The target is a CTAG/Pcc1 family protein from Mycenaceae.

Target sequence, whose residues appear without a prefix: MSSDPDWHTITIRIPFASAKHALIAMQAIQVDAELQPHAVKRTLSVEEDVLIATFDTLTVRLARLTVNSFLENVDLVVRTLQEFGPQADHRPS

Starting antibody Fv, numbered sequentially along its heavy (H:) and light (L:) chains: VH: QVQLQQWGAGLLKPSETLSLTCAVYGGSLRGKLWSWIRQPPGKGLEWIGEIYSRGTAFYNPSLKSRVTMSVDTSKNQFSLKVSSVTAADTAVYFCARLELAEDGLDVWGKGTTVTVSS VL: QSVLTQPPSASGTPGQRVSISCSGSSSNIGRGPVWWYQQLPGTAPKLLIFTNNKRPSGVPDRFSGSKSGTSASLAISGLRSEDEADYYCAAEDRILDVDVFGTGTKVTVL

A model of the two together, with the target as the first chain:
């Protein structure tokens, strides 16, 4: 019925050089715990070499904030993997 | 304990460009949305827009054609420009921070009074 | 003009409970959360209630919020002289694509 809030849903798919890199990225980003679980729900998963992030948010501005923060974190992880590239392929998880 | 300090020219003639700056102390611009809100004399609050620390901005559609926001990460500052001002732009202008935990404007500057002569 | 409508004033004596209504529509309060801001004379607004009924650290529990349908309410129990201020509700309007603030309510402690 019309009394429930309308959640915004956004899904972002980010390809990495390998499944191992995608998993490293997911693990690094997962430590950023949700502070508002009733207003923002983030799901991270990896399919092959693709990191998939789905955001459900109560407001558009929460979507703006959480998606931009996620993309910034992805950018940091990508730069880190490029700096330590070959080591990342051999690093245990 | 993040604090916001804001400044800019307070008296403008019609058609000029309003330019305000907000500096962030006790914290970083990173990972937050930064907002501008105005309050005309004796009236309520109006949201102007917001900018993410990496430069992506979102504006009130009624003002979008005249508003530009920017971030200077090296100075830990963000700024507002409003072009082609009229008397209707006379207001106290506030900068503020949006935080994920509260999804609200949790830290505010003290305000800058802007008067546009008629 | 304002999308969110509040009574222009409310009053009570110290110790009383004062309630402030905020009337919106299906495009704002009916679809999403509500915030409340307190603005003491001559100062910037301060976040008082977030996400309908939650209080930031440092806000006393005598301030409470609720929402139902397209309306929200702020209650101040145990009214004190320092509660004299303007109070604004806020919400996102999903049709206008803008954050909207209420018309404001001046609370007077008699």
């Amino acid at each position: 019925m019309s009394s429930d809030p309308d959640w915004h849903t956004i899904t972002i798919r980010i390809p990495f050089a390998s499944a191992k890199h995608a998993l490293i990225a997911m693990q690094a980003i997962q430590v950023d715990a949700e502070l508002q679980p009733h207003a923002v729900k983030r799901t991270l998963s990896v399919e092959e070499d693709v990191l998939i992030a789905t955001f459900d948010t109560l407001t558009v501005r929460l979507a703006r904030l959480t998606v931009n923060s996620f993309l910034e974190n992805v950018d940091l992880v990508v730069r880190t993997l490029q700096e330590f590239g070959p080591q990342a392929d051999h690093r245990p998880s | 304990q993040v604090q916001l300090q804001q400044w800019g020219a307070g008296l403008l003639k019609p058609s000029e460009t309003l330019s305000l700056t907000c500096a962030v102390y006790g914290g970083s611009l990173r990972g937050k949305l930064w907002s501008w809100i105005r309050q005309p004399p004796g009236k309520g609050l109006e949201w102007i827009g917001e900018i993410y620390s990496r430069g992506t901005a979102f504006y009130n559609p009624s003002l979008k054609s005249r508003v530009t926001m920017s971030v200077d990460t090296s100075k830990n500052q963000f700024s507002l420009k409003v072009s082609s001002v009229t008397a209707a732009d006379t207001a106290v202008y506030f900068c503020a921070r949006l935080e994920l935990a509260e999804d609200g404007l949790d830290v505010w500057g003290k305000g800058t009074t802007v008067t546009v002569s008629s | 003009q304002s999308v969110l409508t509040q009574p222009p004033s409310a009053s009570g004596t110290p110790g009383q409970r004062v309630s402030i209504s905020c009337s919106g529509s299906s495009s704002n309060i009916g679809r999403g959360p509500v915030w409340w801001y307190q603005q003491l004379p001559g100062t910037a607004p301060k976040l008082l209630i977030f996400t309908n009924n939650k209080r930031p650290s440092g806000v006393p529990d005598r301030f409470s919020g609720s929402k139902s349908g397209t309306s929200a309410s702020l209650a101040i129990s145990g009214l004190r002289s320092e509660d004299e201020a303007d109070y604004y509700c806020a919400a996102e309007d999903r049709i206008l694509d803008v954050d909207v603030f209420g018309t404001g309510t001046k609370v007077t402690v008699l």

All structures and effects on binding described here are computed rather than measured, and may be mistaken.

## Design 1: Asparagine in CDR-L3

What does L:Arg94Asn do to the starting design? It is predicted to be harmful, so the start remains the working design. The arginine lies against Asp6 and His8 and hydrogen bonds to the backbones of Asp6 and Leu58, linking two separate stretches of the target. Asparagine is probably too short to span them, though the mutant cannot be placed on the target reliably enough to check.

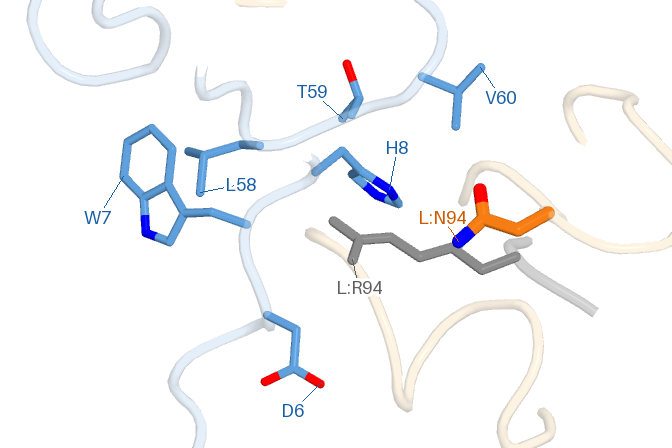
L:Arg94Asn near target Asp6, His8 and Leu58, with the old side chain gray, the new one orange and target residues blue. These views use one predicted model apiece and draw its polar contacts as dashes; the discussion ignores those that don't recur across predictions.

## Design 2: A hydroxyl in CDR-H2

Does the single hydroxyl added by H:Phe58Tyr matter? Yes, the mutation is computed to be favorable, and it joins the working design. Both rings rest against Arg64, but tyrosine also hydrogen bonds to Asn68, one turn along the target helix. Adding a polar bond while keeping the packing likely explains the gain, which comes despite the loss of a salt bridge between L:Asp97 and Arg64.

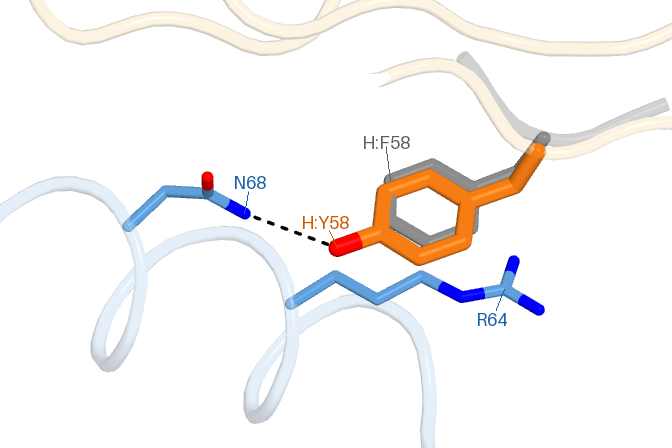
H:Phe58Tyr beside target Arg64 and Asn68.

## Design 3: Two isoleucines

How do H:Leu33Ile in CDR-H1 and L:Arg94Ile in CDR-L3 fare together? They are expected to hurt badly, and neither is kept. H:Leu33 sits against Arg64 and Leu65, whereas isoleucine finds no lasting partner. L:Ile94 touches Thr59 but gives up the arginine's hydrogen bonds, which a hydrocarbon side chain cannot make. The antibody also shifts on the target, breaking the hydrogen bonds of H:Tyr52 and H:Tyr58. Either mutation, or both, could be responsible.

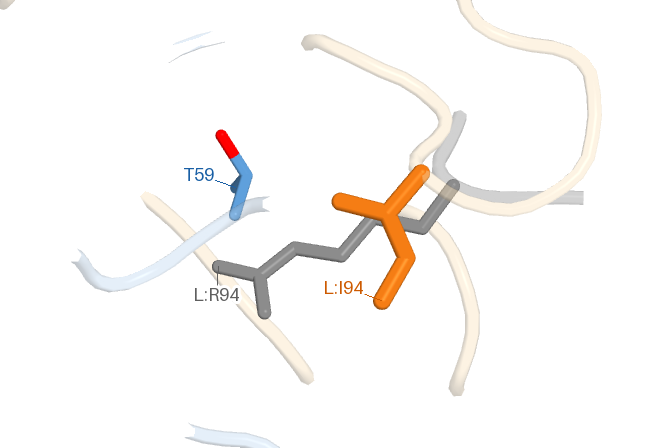
L:Arg94Ile near target Thr59, with the old binder overlaid on the new pose.

## Design 4: Tryptophan in CDR-H1

What follows from H:Lys32Trp? The antibody is far less likely to bind, by the model, and the lysine stays. It only grazes Leu65, so lost contacts do not explain so large an effect. The bulky ring may disturb the loop, but the mutant yields no dependable structure of the complex to show this.

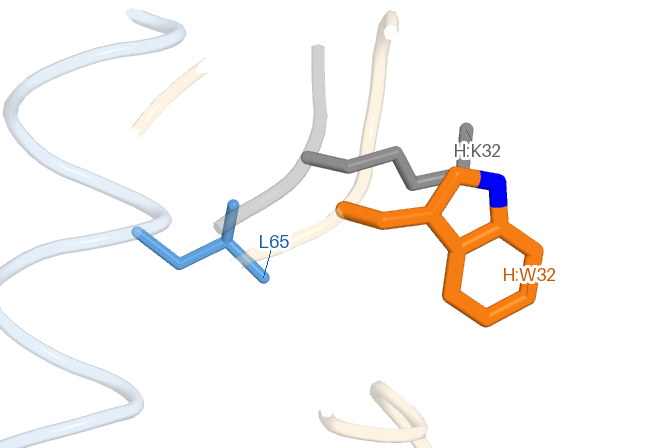
H:Lys32Trp near target Leu65.

## Design 5: Serine and histidine

What happens when H:Arg54Ser in CDR-H2 accompanies H:Leu100His in CDR-H3? The pair is predicted to be harmless but brings no gain, so it is not carried forward. Serine forfeits salt bridges to Glu72 and Asp75, while also removing a positive charge from beside Arg79. Histidine keeps the leucine's contact with Leu65 and bonds through its backbone to Gln36, and L:Glu92 gains a salt bridge to Arg61. These losses and gains may cancel.

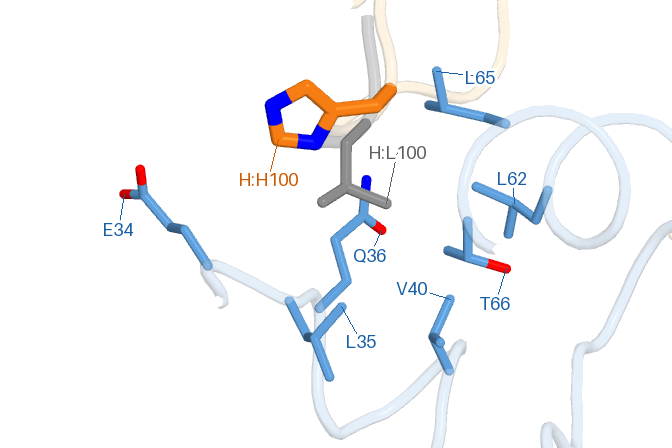
H:Leu100His among target Leu35, Gln36, Leu62 and Leu65.

## Design 6: An acid in CDR-H2

Is H:Tyr58Glu, which trades a ring for a negative charge, a good exchange? It is computed to be unfavorable, and the working design keeps its tyrosine. Glutamate might seem a natural partner for Arg64, yet it merely lies against it without forming a salt bridge. The hydrogen bond to Asn68 disappears, supporting the idea that this bond is what makes tyrosine useful here.

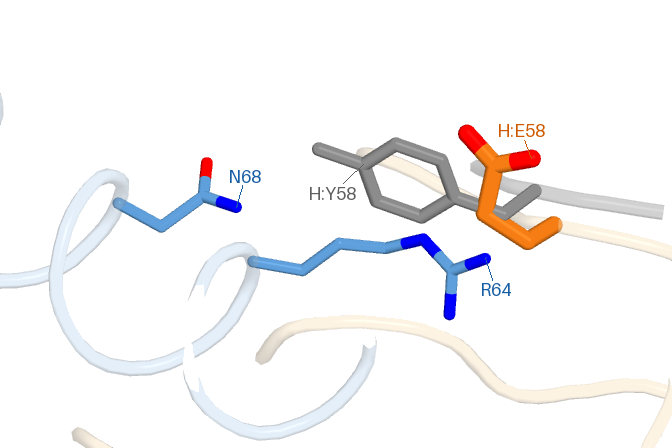
H:Tyr58Glu with target Arg64 and Asn68.

## Design 7: A hydroxyl and a methyl

What comes of trimming CDR-H2 with H:Tyr52Phe and CDR-H3 with H:Ala101Gly? Together they are expected to hurt, so both are dropped. Phenylalanine still covers Leu65 and Asn68 but cannot make the tyrosine's hydrogen bonds to Glu72 and the Ser69 backbone. Alanine and glycine both just brush Gln36. The missing hydroxyl is the more visible suspect, although glycine could also loosen its loop.

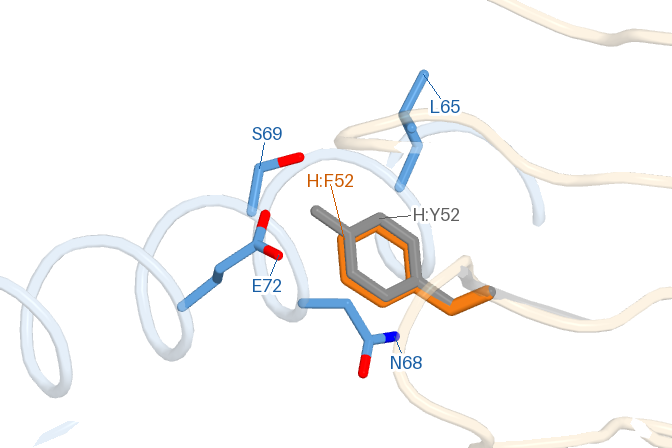
H:Tyr52Phe beside target Leu65, Asn68, Ser69 and Glu72.

## Design 8: A charge reversal in CDR-H3

How does the antibody respond to H:Asp103Lys? By the model, it becomes much less likely to bind, and the aspartate is retained. That residue forms a salt bridge and a backbone hydrogen bond with Arg61, bonds to Thr59 and leans on Leu62. No trustworthy pose emerges with lysine, plausibly because it puts a positive charge where the target already presents one.

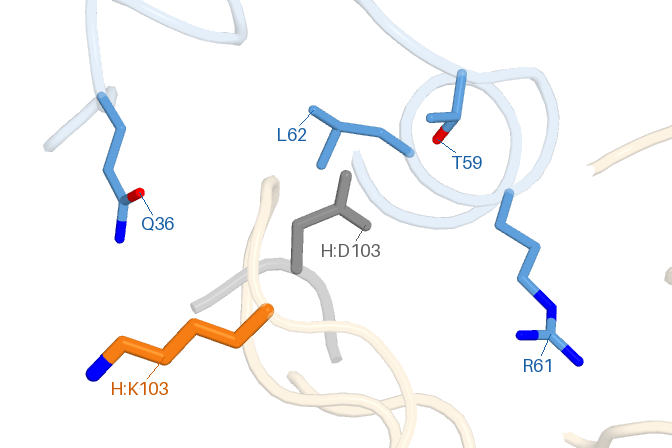
H:Asp103Lys near target Gln36, Thr59, Arg61 and Leu62.

## Design 9: Phenylalanine and glutamate

What if H:Tyr52Phe is paired with L:Pro33Glu in CDR-L1? This combination is predicted to be very harmful and is set aside. In the working design the tyrosine bonds to Ser69 and Glu72, and the proline rests on Thr59. The mutant's placement is too uncertain to give new contacts. The drop exceeds that of design 7, hinting that replacing a rigid proline with a flexible acid adds a cost, though that mutation is never tried alone.

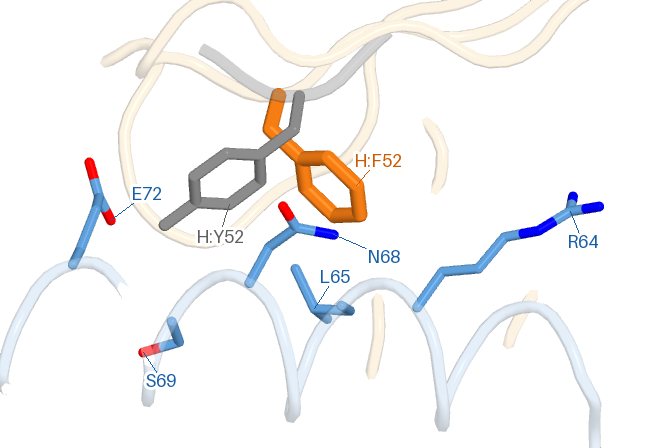
H:Tyr52Phe with target Arg64, Leu65, Asn68, Ser69 and Glu72.

## Design 10: Arginine in CDR-H2

What does the longer, charged side chain of H:Ser53Arg do? It is expected to help, and it enters the working design. Serine hardly reaches Glu72, while arginine forms a salt bridge with it, taking over that role from H:Arg54. H:Tyr52 also settles against Ser69 and Glu72. Length and positive charge seem to suit this acidic stretch of the target helix.

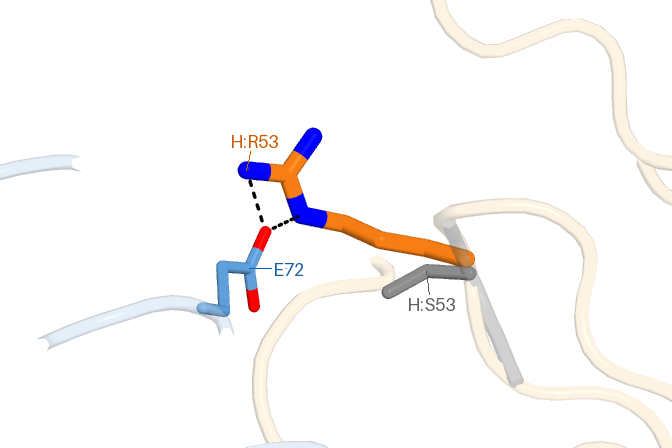
H:Ser53Arg beside target Glu72.

## Design 11: Exchanging two arginines

Where do H:Arg30Asn in CDR-H1 and L:Arg94His in CDR-L3 lead? The result is computed to be strongly unfavorable, so both arginines stay. H:Arg30 makes a salt bridge with Glu72 and a hydrogen bond with Asn73, and asparagine holds neither. L:His94 still touches His8 but loses the hydrogen bond to it and the contact with Asp6. Two separate patches lose contacts at once, so the cost cannot be assigned to one mutation.

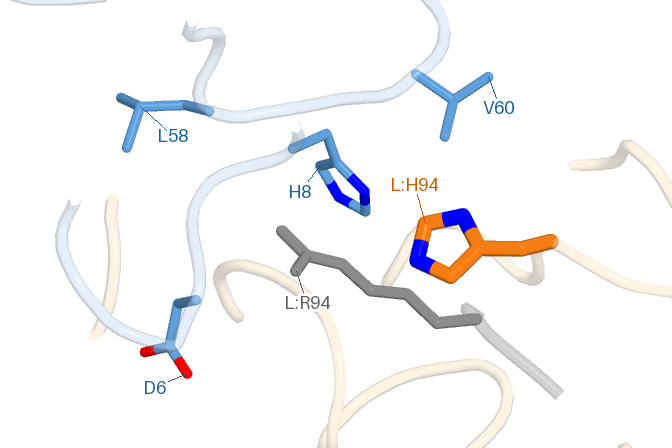
L:Arg94His near target Asp6, His8, Leu58 and Val60.

## Design 12: Tyrosine and a longer acid

How does H:Lys32Tyr in CDR-H1 combine with L:Asp97Glu in CDR-L3? The model makes this design far less likely to bind, and it is discarded. The old residues have little contact with the target, and the new ones make none that lasts. Yet the whole antibody shifts, parting H:Arg30 from Glu72 and H:Tyr52 from Asn68. As in design 4, an aromatic ring in place of H:Lys32 may act indirectly through the shape of the loop.

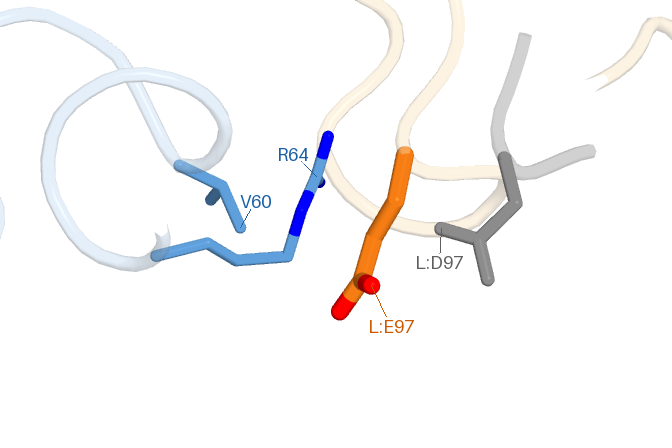
L:Asp97Glu near target Val60 and Arg64, with the old binder overlaid on the new pose.

## Design 13: An acid in CDR-H3

Does H:Ala101Glu make a difference? It is predicted to be harmless, with no benefit, and the working design is unchanged. Alanine rests against Gln36, while glutamate only skims His38. This position appears to contribute little through its side chain.

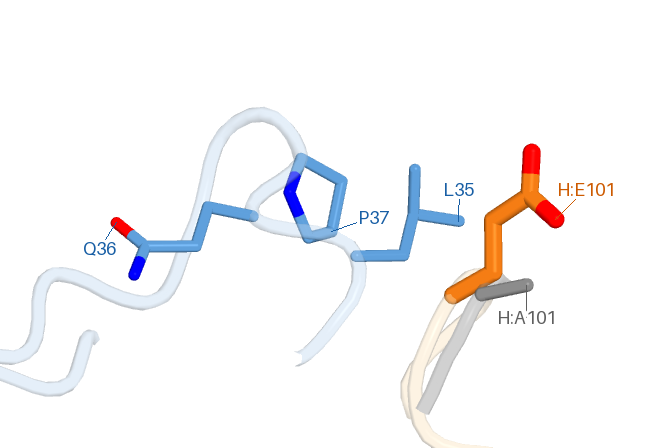
H:Ala101Glu beside target Leu35, Gln36 and Pro37.

## Design 14: The longer acid alone

What does L:Asp97Glu do by itself? It is computed to be neutral and is not adopted here. Neither acid holds a stable contact with the target. This helps to interpret design 12, where the large loss probably comes from H:Lys32Tyr, alone or in combination with the glutamate.

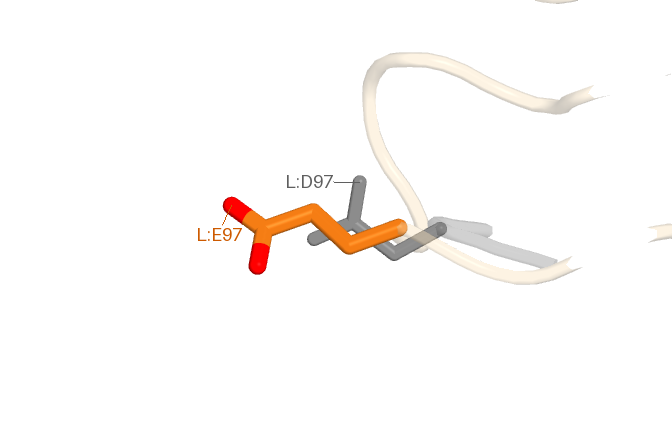
The L:Asp97Glu site, with no target residue near enough to be drawn.

## Design 15: Glycine and the longer acid

And if L:Asp97Glu comes with H:Leu33Gly in CDR-H1? The pair is predicted to be helpful, and both mutations pass into the working design. Leucine contacts Arg61, Arg64 and Leu65, whereas glycine scarcely meets Leu65. L:Glu97 now lies against Val60 and makes a backbone hydrogen bond to Arg64. H:Tyr52 gains contact with Arg64, and Glu72 trades its bonds to H:Arg30 and H:Tyr52 for one to the H:Gly31 backbone.

Removing the leucine may give the loops room to settle differently around the helix. Since the glutamate alone is neutral, the glycine seems necessary for the gain, but whether it is sufficient is untested.

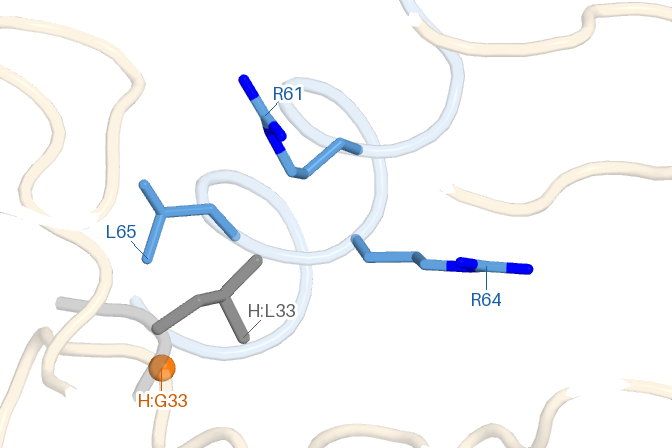
H:Leu33Gly near target Arg61, Arg64 and Leu65.

## Design 16: Serine in CDR-H2

What is the effect of removing a methyl group with H:Thr56Ser? It is expected neither to help nor to hurt, so the threonine stays. Serine turns a glancing contact with Asn68 into a hydrogen bond. Such a bond may be worth little if it simply replaces one to water.

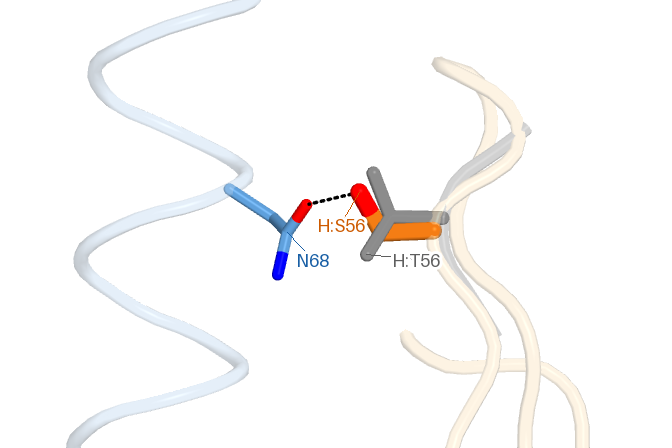
H:Thr56Ser beside target Asn68.

## The resulting antibody

Design 15 is the best overall, carrying H:Leu33Gly, H:Ser53Arg, H:Phe58Tyr and L:Asp97Glu. By the model, it is far more likely to bind than the start, and its interface is predicted with confidence.

Its sequence: VH: QVQLQQWGAGLLKPSETLSLTCAVYGGSLRGKGWSWIRQPPGKGLEWIGEIYRRGTAYYNPSLKSRVTMSVDTSKNQFSLKVSSVTAADTAVYFCARLELAEDGLDVWGKGTTVTVSS VL: QSVLTQPPSASGTPGQRVSISCSGSSSNIGRGPVWWYQQLPGTAPKLLIFTNNKRPSGVPDRFSGSKSGTSASLAISGLRSEDEADYYCAAEDRILEVDVFGTGTKVTVL

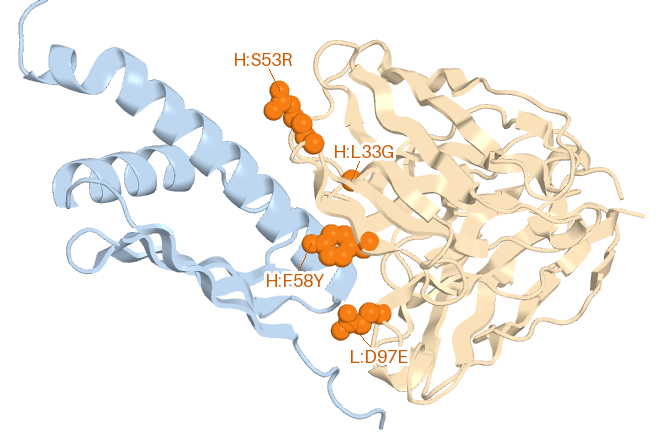
The final complex, with the target pale blue, the binder pale orange and the side chains that differ from the start as orange spheres.

## What the predictions favor

The predictions favor a binder that matches the charges along the target helix. Acids face its basic end, with H:Asp103 and L:Asp99 at Arg61 and H:Glu50 at Arg64. H:Arg53 and H:Arg54 face the acidic stretch around Glu72 and Asp75, although H:Arg54 appears replaceable in the one pairing tried. Between these regions, the favored residues are tyrosines: H:Tyr52 and H:Tyr58 cover Arg64, and the latter bonds to Asn68. H:Leu98 and H:Leu100 supply hydrophobic contact with Leu65, and the small H:Gly33 is favored together with L:Glu97.

In the light chain, L:Glu92 bonds to the backbones of Val60 and Arg61, while the long L:Arg94 reaches the segment from Asp6 to His8. Every design that replaces this arginine is predicted to bind less well.

The predictions also argue against a positive charge in place of H:Asp103, an acid in place of H:Tyr58 and an aromatic ring in place of H:Lys32. They favor keeping H:Tyr52, H:Arg30 and L:Pro33 as well, though that evidence comes only from paired mutations.